Mutating a minibinder against a Streptomyces S-adenosyl methyltransferase

Target sequence: MAEPAAPAPVPAAGPPPPGPDTGAGTEALDALRLAAVLRLTGGSGGPAAPLFVLEAAADGDRPLAAALARCGLRVDTVDASDTADTADGAGVRRLPGGPAACRSPWLYDLVLCGENACRAADGPVRPEPAVRLARLVRLTGALLLPGTGPGGPAASACRALLEPLGMRYREFAPYGFPGTGTGFHVLTRSG

Starting binder sequence: PSIVGDPRNAYEAFLLVKKLVKKGYSEEEIIEEVKKEMFNGEDLSKQDELFVKTLIEMLRSKQ

Computed backbone of the complex, before any changes:
Amino acid sequence: MAEPAAPAPVPAAGPPPPGPDTGAGTEALDALRLAAVLRLTGGSGGPAAPLFVLEAAADGDRPLAAALARCGLRVDTVDASDTADTADGAGVRRLPGGPAACRSPWLYDLVLCGENACRAADGPVRPEPAVRLARLVRLTGALLLPGTGPGGPAASACRALLEPLGMRYREFAPYGFPGTGTGFHVLTRSG
Amino acid sequence: PSIVGDPRNAYEAFLLVKKLVKKGYSEEEIIEEVKKEMFNGEDLSKQDELFVKTLIEMLRSKQ
Repeated sequence: MAEPAAPAPVPAAGPPPPGPDTGAGTEALDALRLAAVLRLTGGSGGPAAPLFVLEAAADGDRPLAAALARCGLRVDTVDASDTADTADGAGVRRLPGGPAACRSPWLYDLVLCGENACRAADGPVRPEPAVRLARLVRLTGALLLPGTGPGGPAASACRALLEPLGMRYREFAPYGFPGTGTGFHVLTRSG
Repeated sequence: PSIVGDPRNAYEAFLLVKKLVKKGYSEEEIIEEVKKEMFNGEDLSKQDELFVKTLIEMLRSKQ
């Protein structure tokens, strides 16, 4: 039957897993990402010591930056697409050069990556963006790379690329409902 | 209980907050409803409060 024009996200639908429905899929997934980010950073910094955050994305998929900045966090963005966006105004700055070549005058407590920030859609994590972003994580800070499931070649590739840079693989932090496999590979800079 | 600690609670909070934003509730009213509906009136943790406040901003920017 007729395929709707690629509104994202449209679940591929099968037997109903419990979880976000198609009508609120993008917004619900962004809320679940936000919750995971706050859970993973929740023992660090409080209102008196706000986090410095870099949100790395592709194709303008930067759902958290403007909202976090309006709540008083310092947020920069970087995007893999060549679409020109201005800063959002409320303390958000877009770094030039995309994730593979960006430069920043400071290091970040958290580097949060969107789905395609370090990879083409179906491809493996690309070294250039992953290494560049990892070098922007300050000591004791974290890099969050999206993935599906805690093991397998993707987790091994993240470790092989990033452990030589002083990152330590900590965990896979799921944020979707059970059975979806969606989550973050969490790496911290230890040295 | 914790909103940010459990994806099921985060999704429940998302649905409630989205409904209240659509109804035009203020941030303070939404926080009070989340306390009432999900936490028996108890205060939210700092992380959970930040989650709710940030979610309100995300949802309002998309209206």

The site is mostly helical. The target's Ala31, Leu34, Ala35, Leu38, Leu64, Ala67 and Leu68 form a nonpolar surface, accompanied by charged Glu27, Asp30, Arg39 and Arg70 and by loops bearing Gly42, Tyr175 and Phe177. The 63-residue binder meets it with helices 1 and 3 and an N-terminal loop.

All structures and outcomes here are computed predictions of the interface, not measurements. Each trial mutates the template, meaning the best design so far, and is compared with it.

Problem 1. What does E57D, a shorter acid in binder helix 3, do to the complex?

Solution. Predicted stability is essentially unchanged, so the template stays. Glu57 lies against the target's Ala67, whereas Asp57 touches the target's Arg70 and hydrogen-bonds to its backbone. Binder Thr54 also loses the target's Leu68. The gains and losses appear to cancel.

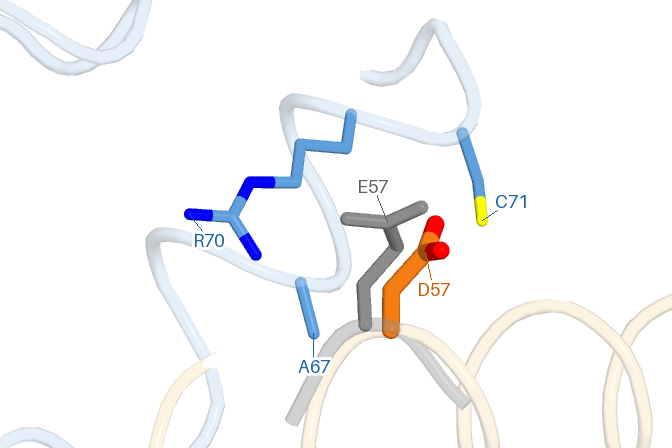
E57D is shown near the target's Ala67, Arg70 and Cys71, with the old side chain gray, the new one orange and target residues blue. Throughout, dashed lines are the polar contacts of just the one model drawn; the text goes by what most predictions agree on, which may be fewer bonds.

Problem 2. K18E reverses a charge in binder helix 1. What follows?

Solution. The model finds the binder about as likely to bind, and the template is kept. Lys18 forms a salt bridge with the target's Glu27, while Glu18 puts like charges close together. Binder Leu50 and Thr54 also lose contact with the target's Leu38 and Leu68, respectively. The contacts suggest a penalty that does not appear, so this salt bridge may contribute little.

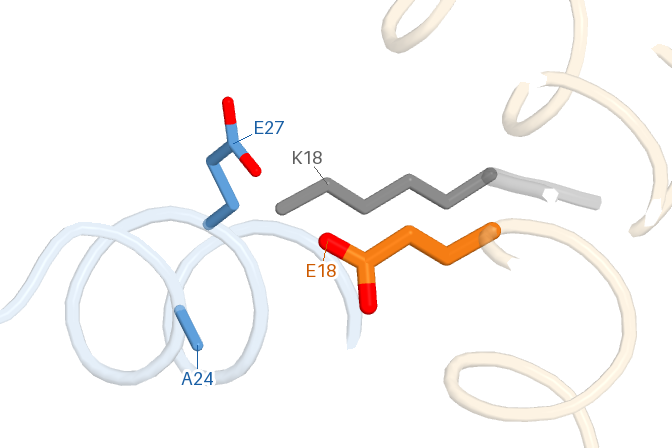
K18E is shown with the target's Ala24 and Glu27.

Problem 3. How does the complex respond to Q47R in binder helix 3?

Solution. The predicted effect is neutral, and Gln47 remains. Glutamine hydrogen-bonds to the backbone of the target's Leu38, and arginine to that of its Arg39. Both rest on the target's Gly42. One hydrogen-bond donor seems able to stand in for the other.

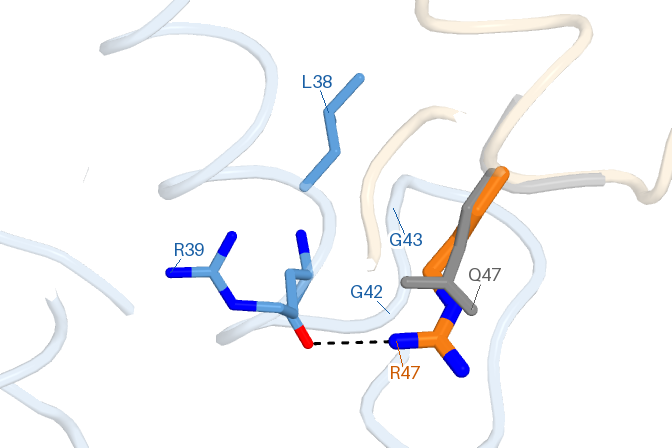
Q47R appears beside the target's Leu38, Arg39, Gly42 and Gly43.

Problem 4. R8K/F51D changes binder helices 1 and 3 together. How does it fare?

Solution. The pair is predicted to destabilize the complex severely and is discarded. In the template, Arg8 only grazes the target's Phe177, but Phe51 covers its Ala31, Leu34, Ala35 and Leu38. The mutant has no reliable modelled pose, so its contacts cannot be described. Replacing an aromatic ring with a charge on this nonpolar surface is a plausible cause, although neither mutation is tested alone.

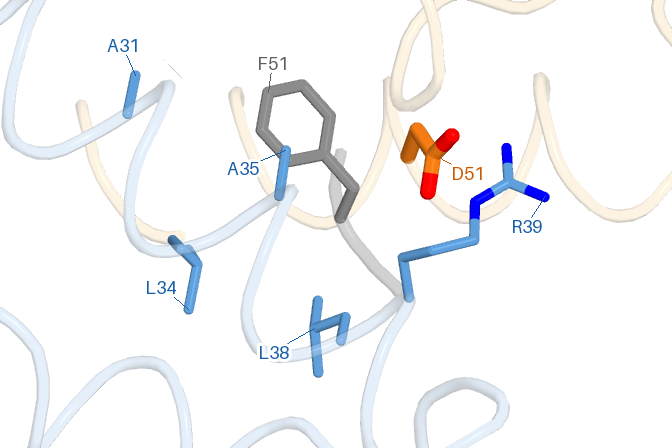
F51D is shown with the target's Ala31, Leu34, Ala35, Leu38 and Arg39.

Problem 5. V4L/G5W enlarges two residues in the binder's N-terminal loop. What is the effect?

Solution. Predicted stability holds level, and the template stands. Leu4 keeps valine's contacts with the target's Ala35 and Arg39, including the backbone hydrogen bond, and adds Leu38. Trp5 leans on the target's Arg39, which glycine hardly reaches. Meanwhile, binder Phe51 loses the target's Ala31, and binder Gln47 moves its hydrogen bond from the target's Leu38 to Gly42. Extra contact in the loop may be offset elsewhere.

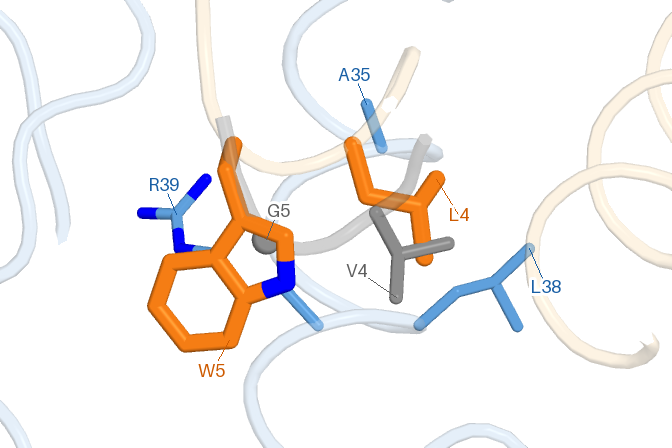
V4L/G5W is shown with the target's Ala35, Leu38 and Arg39.

Problem 6. What happens with L50I, which swaps isomers in binder helix 3?

Solution. By the model, binding is about equally likely, so Leu50 stays. Both side chains sit against the target's Leu38, though in the mutant binder Thr54 slips off the target's Leu68. This position appears to accept either nonpolar shape.

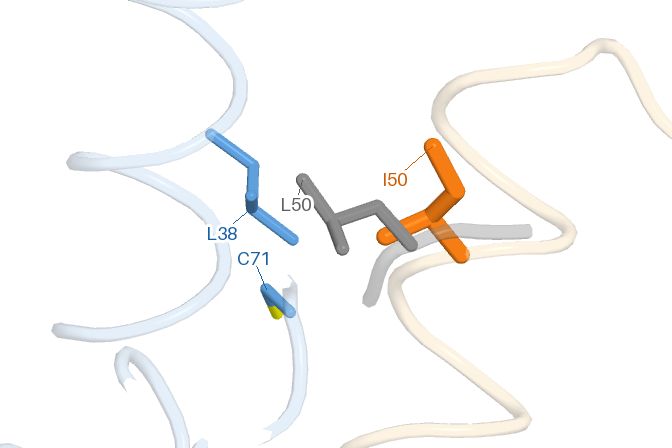
L50I appears with the target's Leu38 and Cys71.

Problem 7. How does P7M, in binder helix 1, affect the complex?

Solution. It is predicted to stabilize the complex and becomes the template. Proline and methionine both contact the target's Tyr175, so no new partner explains the gain. The longer, flexible, sulfur-containing side chain may fit the aromatic ring better, or removing proline may relax the binder's backbone.

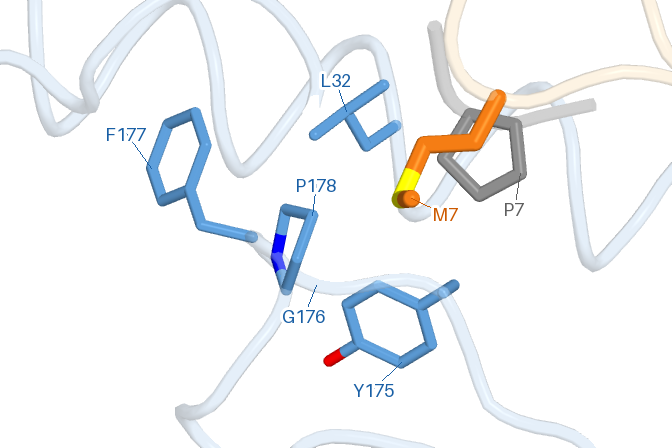
P7M is shown with the target's Leu32, Tyr175, Gly176, Phe177 and Pro178.

Problem 8. The template now carries Met7. What does L55V in binder helix 3 do?

Solution. The predicted effect is negative, and Leu55 is retained. Leucine reaches the target's Ala31, whereas valine only brushes Ala31 and Leu34. Binder Val4 gains contact with the target's Leu38, apparently without compensating. A small target residue such as alanine probably needs a longer partner to fill the space above it.

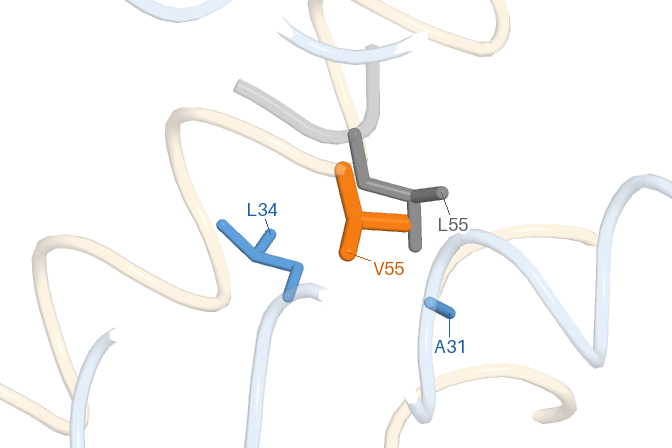
L55V is shown facing the target's Ala31 and Leu34.

Problem 9. Q47L/L55D alters two positions in binder helix 3. What is the result?

Solution. This binder is less likely to bind, by the model, and is set aside. Gln47 hydrogen-bonds to the backbone of the target's Leu38 and touches its Gly42 and Gly43, while Leu47 keeps only Gly42. Asp55 gives up leucine's packing against the target's Ala31 and leaves a charge near a nonpolar surface. Either mutation, or both, could be responsible.

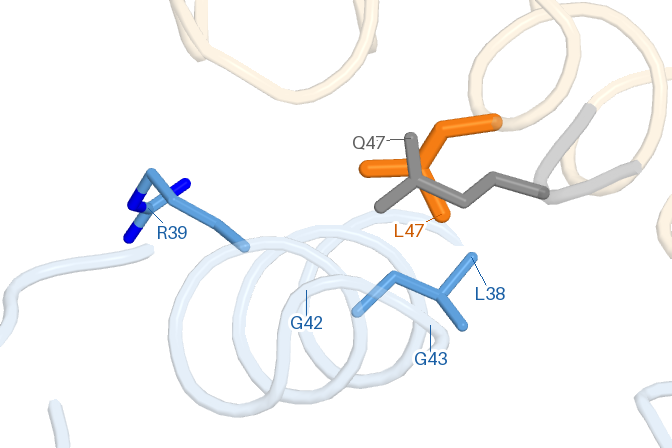
Q47L appears with the target's Leu38, Arg39, Gly42 and Gly43.

Problem 10. What does Q47M do on its own?

Solution. It is predicted to destabilize the complex, so Gln47 remains. Methionine touches the target's Leu38 and Gly42 but cannot make glutamine's hydrogen bond. Along helix 3, binder Leu50 and Thr54 gain the target's Cys71, while Thr54 and Glu57 lose its Leu68 and Ala67, respectively. Since arginine is tolerated here, the comparison suggests that position 47 benefits from donating a hydrogen bond to the target's backbone.

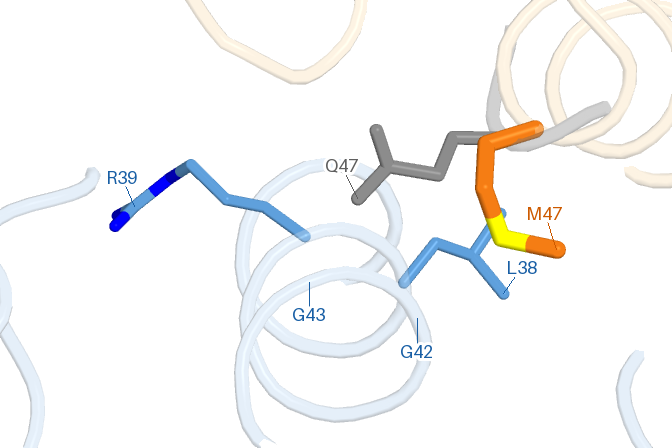
Q47M is shown with the target's Leu38, Arg39, Gly42 and Gly43.

Problem 11. M7L/K53V puts branched nonpolar residues in binder helices 1 and 3. How does the complex respond?

Solution. The predicted effect is strongly negative, and the template is unchanged. Leu7 contacts the target's Tyr175, as methionine does. Val53 packs against the target's Cys71, which lysine scarcely touches, and binder Leu50 gains Cys71 too. These contacts do not explain the drop, and it cannot be assigned to either mutation.

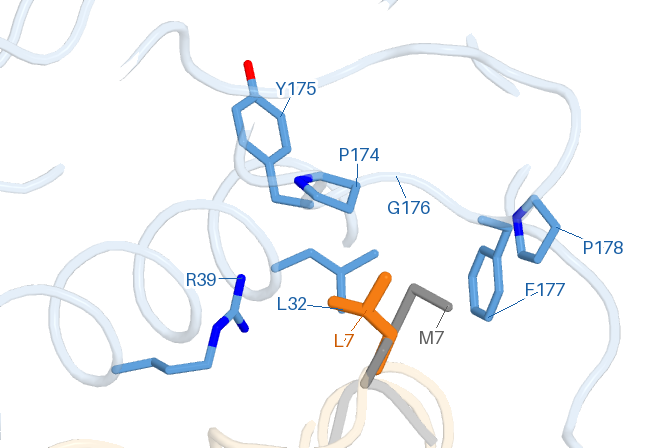
M7L is shown among the target's Leu32, Arg39 and Pro174 through Pro178.

Problem 12. What comes of K46S/Q47R, at neighboring positions in binder helix 3?

Solution. Predicted stability is about the same, and neither mutation is kept. Neither lysine nor serine at position 46 makes steady contact with the target. Arg47 gives up glutamine's packing and its bond to the target's Leu38, but hydrogen-bonds to the backbone of its Gly42. Having a backbone partner may matter more than which one it is.

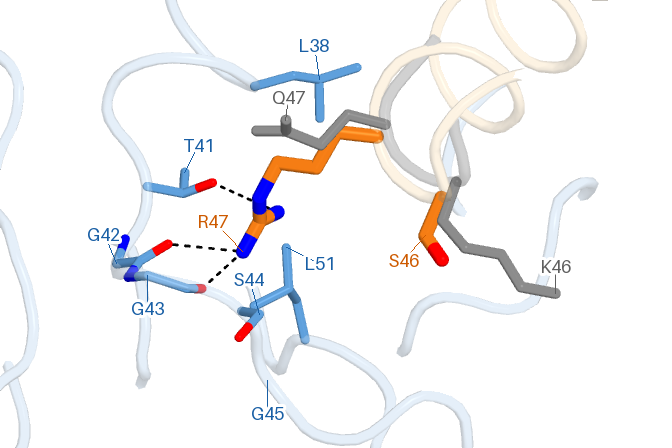
K46S/Q47R is shown with the target's Leu38, Thr41 through Gly45, and Leu51.

Problem 13. How does A10S/M58R, in binder helices 1 and 3, compare with the template?

Solution. The model rates it less likely to bind, so it is dropped. Like alanine, Ser10 only skims the target's Leu32 and Ala35. Arg58 trades methionine's packing against the target's Asp30, Leu64 and Ala67 for a salt bridge with Asp30 and a hydrogen bond to the backbone of Pro63. Binder Gln47, Leu50 and Thr54 also lose the target's Gly42, Leu38 and Leu68, respectively. The polar bonds may not repay the lost packing, though A10S could contribute as well.

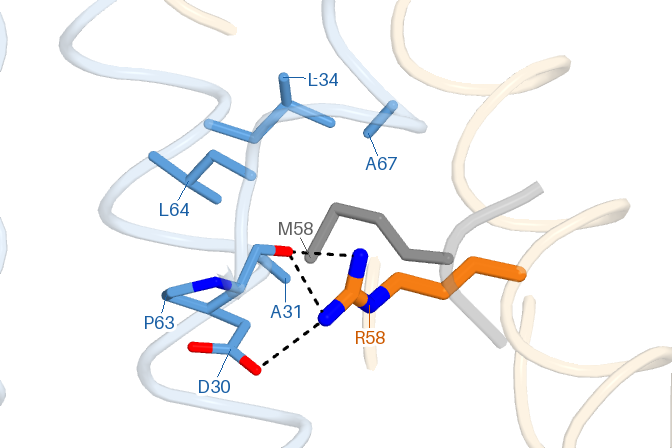
M58R is shown with the target's Asp30, Ala31, Leu34, Pro63, Leu64 and Ala67.

Problem 14. What is the effect of Q47R/T54V in binder helix 3?

Solution. The pair is predicted to stabilize the complex, and both mutations join Met7 in the template. Arg47 hydrogen-bonds to the backbone of the target's Arg39 instead of Leu38 and still touches Gly42. Val54 keeps threonine's contacts with the target's Leu34, Ala67 and Leu68 and adds Cys71. Valine has a methyl in place of threonine's hydroxyl, which should suit this nonpolar patch. Q47R alone is neutral in trial 3, which points toward T54V, but the two could also act together.

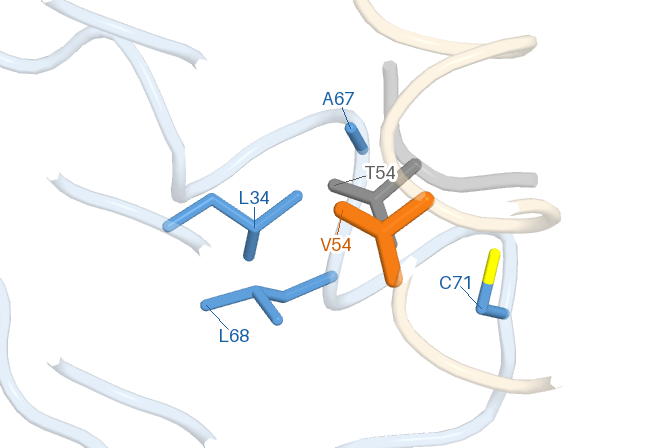
T54V appears with the target's Leu34, Ala67, Leu68 and Cys71.

Problem 15. F14Y adds a hydroxyl to a ring in binder helix 1. What follows?

Solution. The predicted effect is negligible, and Phe14 stays. Tyrosine preserves the ring's contacts with the target's Glu27, Ala28 and Ala31 and adds a hydrogen bond to Glu27, which binder Leu59 now touches too. The new bond may simply replace one that water would otherwise make.

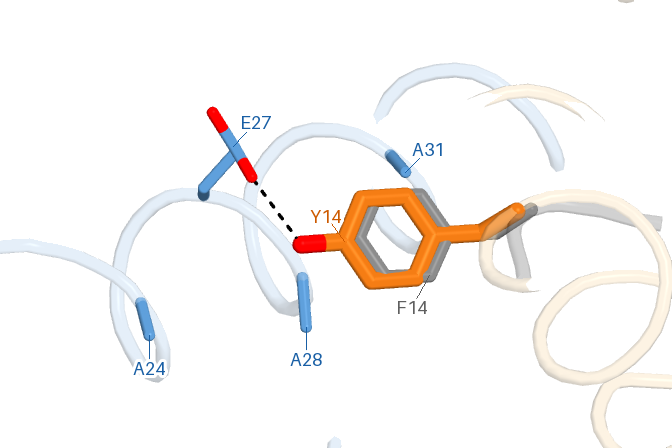
F14Y is shown with the target's Ala24, Glu27, Ala28 and Ala31.

Problem 16. What does L50Q, an amide in binder helix 3, do to the complex?

Solution. It is predicted to destabilize the complex sharply, so the template is retained. Glutamine still touches the target's Leu38, and binder Phe51 even gains the target's Ala31, so lost contacts are not the explanation. Because isoleucine is tolerated in trial 6, polarity is the likelier cause: an amide pressed against leucine sheds water without gaining a hydrogen-bond partner.

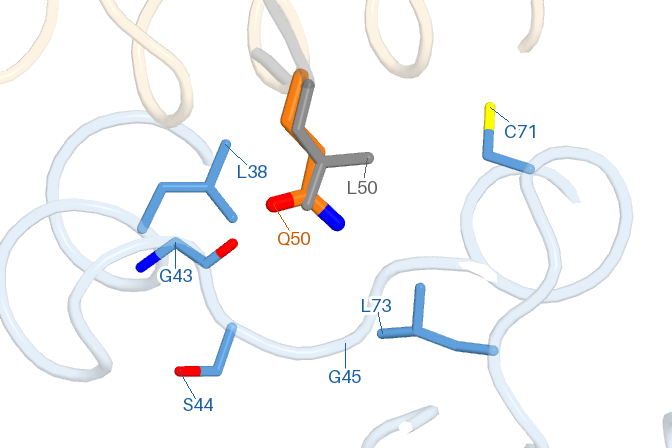
L50Q is shown with the target's Leu38, Gly43, Ser44, Gly45, Cys71 and Leu73.

The best design overall carries P7M/Q47R/T54V. By the model, it is far more likely to bind than the starting binder, and its interface is predicted with confidence.

Final binder sequence: PSIVGDMRNAYEAFLLVKKLVKKGYSEEEIIEEVKKEMFNGEDLSKRDELFVKVLIEMLRSKQ

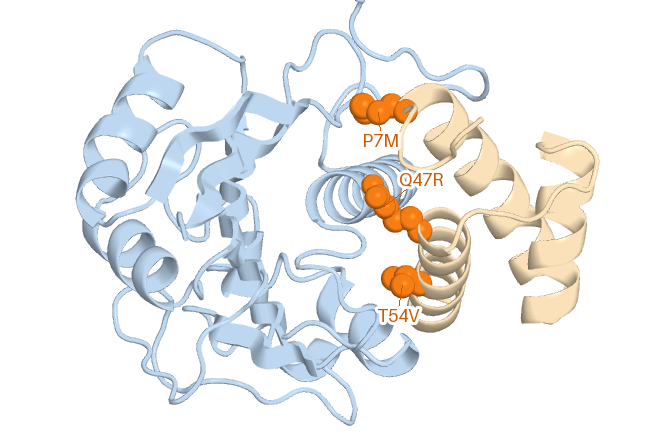
The final complex is shown with the target pale blue, the binder pale orange and the side chains that differ from the start as orange spheres.

For this target, the predictions favor a nonpolar face on binder helix 3. That means leucine or isoleucine at position 50 against the target's Leu38, and leucine at 55, long enough to reach the target's Ala31. With less certainty, since these positions change only in paired mutations, they favor Phe51 over the target's Leu34, Ala35 and Leu38, Val54 against its Leu34, Ala67, Leu68 and Cys71, and Met58 against its Leu64 and Ala67.

Beside that face, binder position 47 does best with a hydrogen-bond donor, glutamine or arginine, for the target's backbone. In helix 1, the predictions prefer methionine to proline at 7, against the target's Tyr175, and accept either phenylalanine or tyrosine at 14. The final binder also holds the target's Arg39 with Val4, its Phe177 with Tyr11 and its Asp30 with Lys62.

Extra bulk in the binder's loop and the changes tried at positions 14, 18 and 57 bring no predicted gain. The predictions argue against polar or charged residues on the nonpolar face, a shorter side chain at 55, a nonpolar one at 47, and the combination M7L/K53V.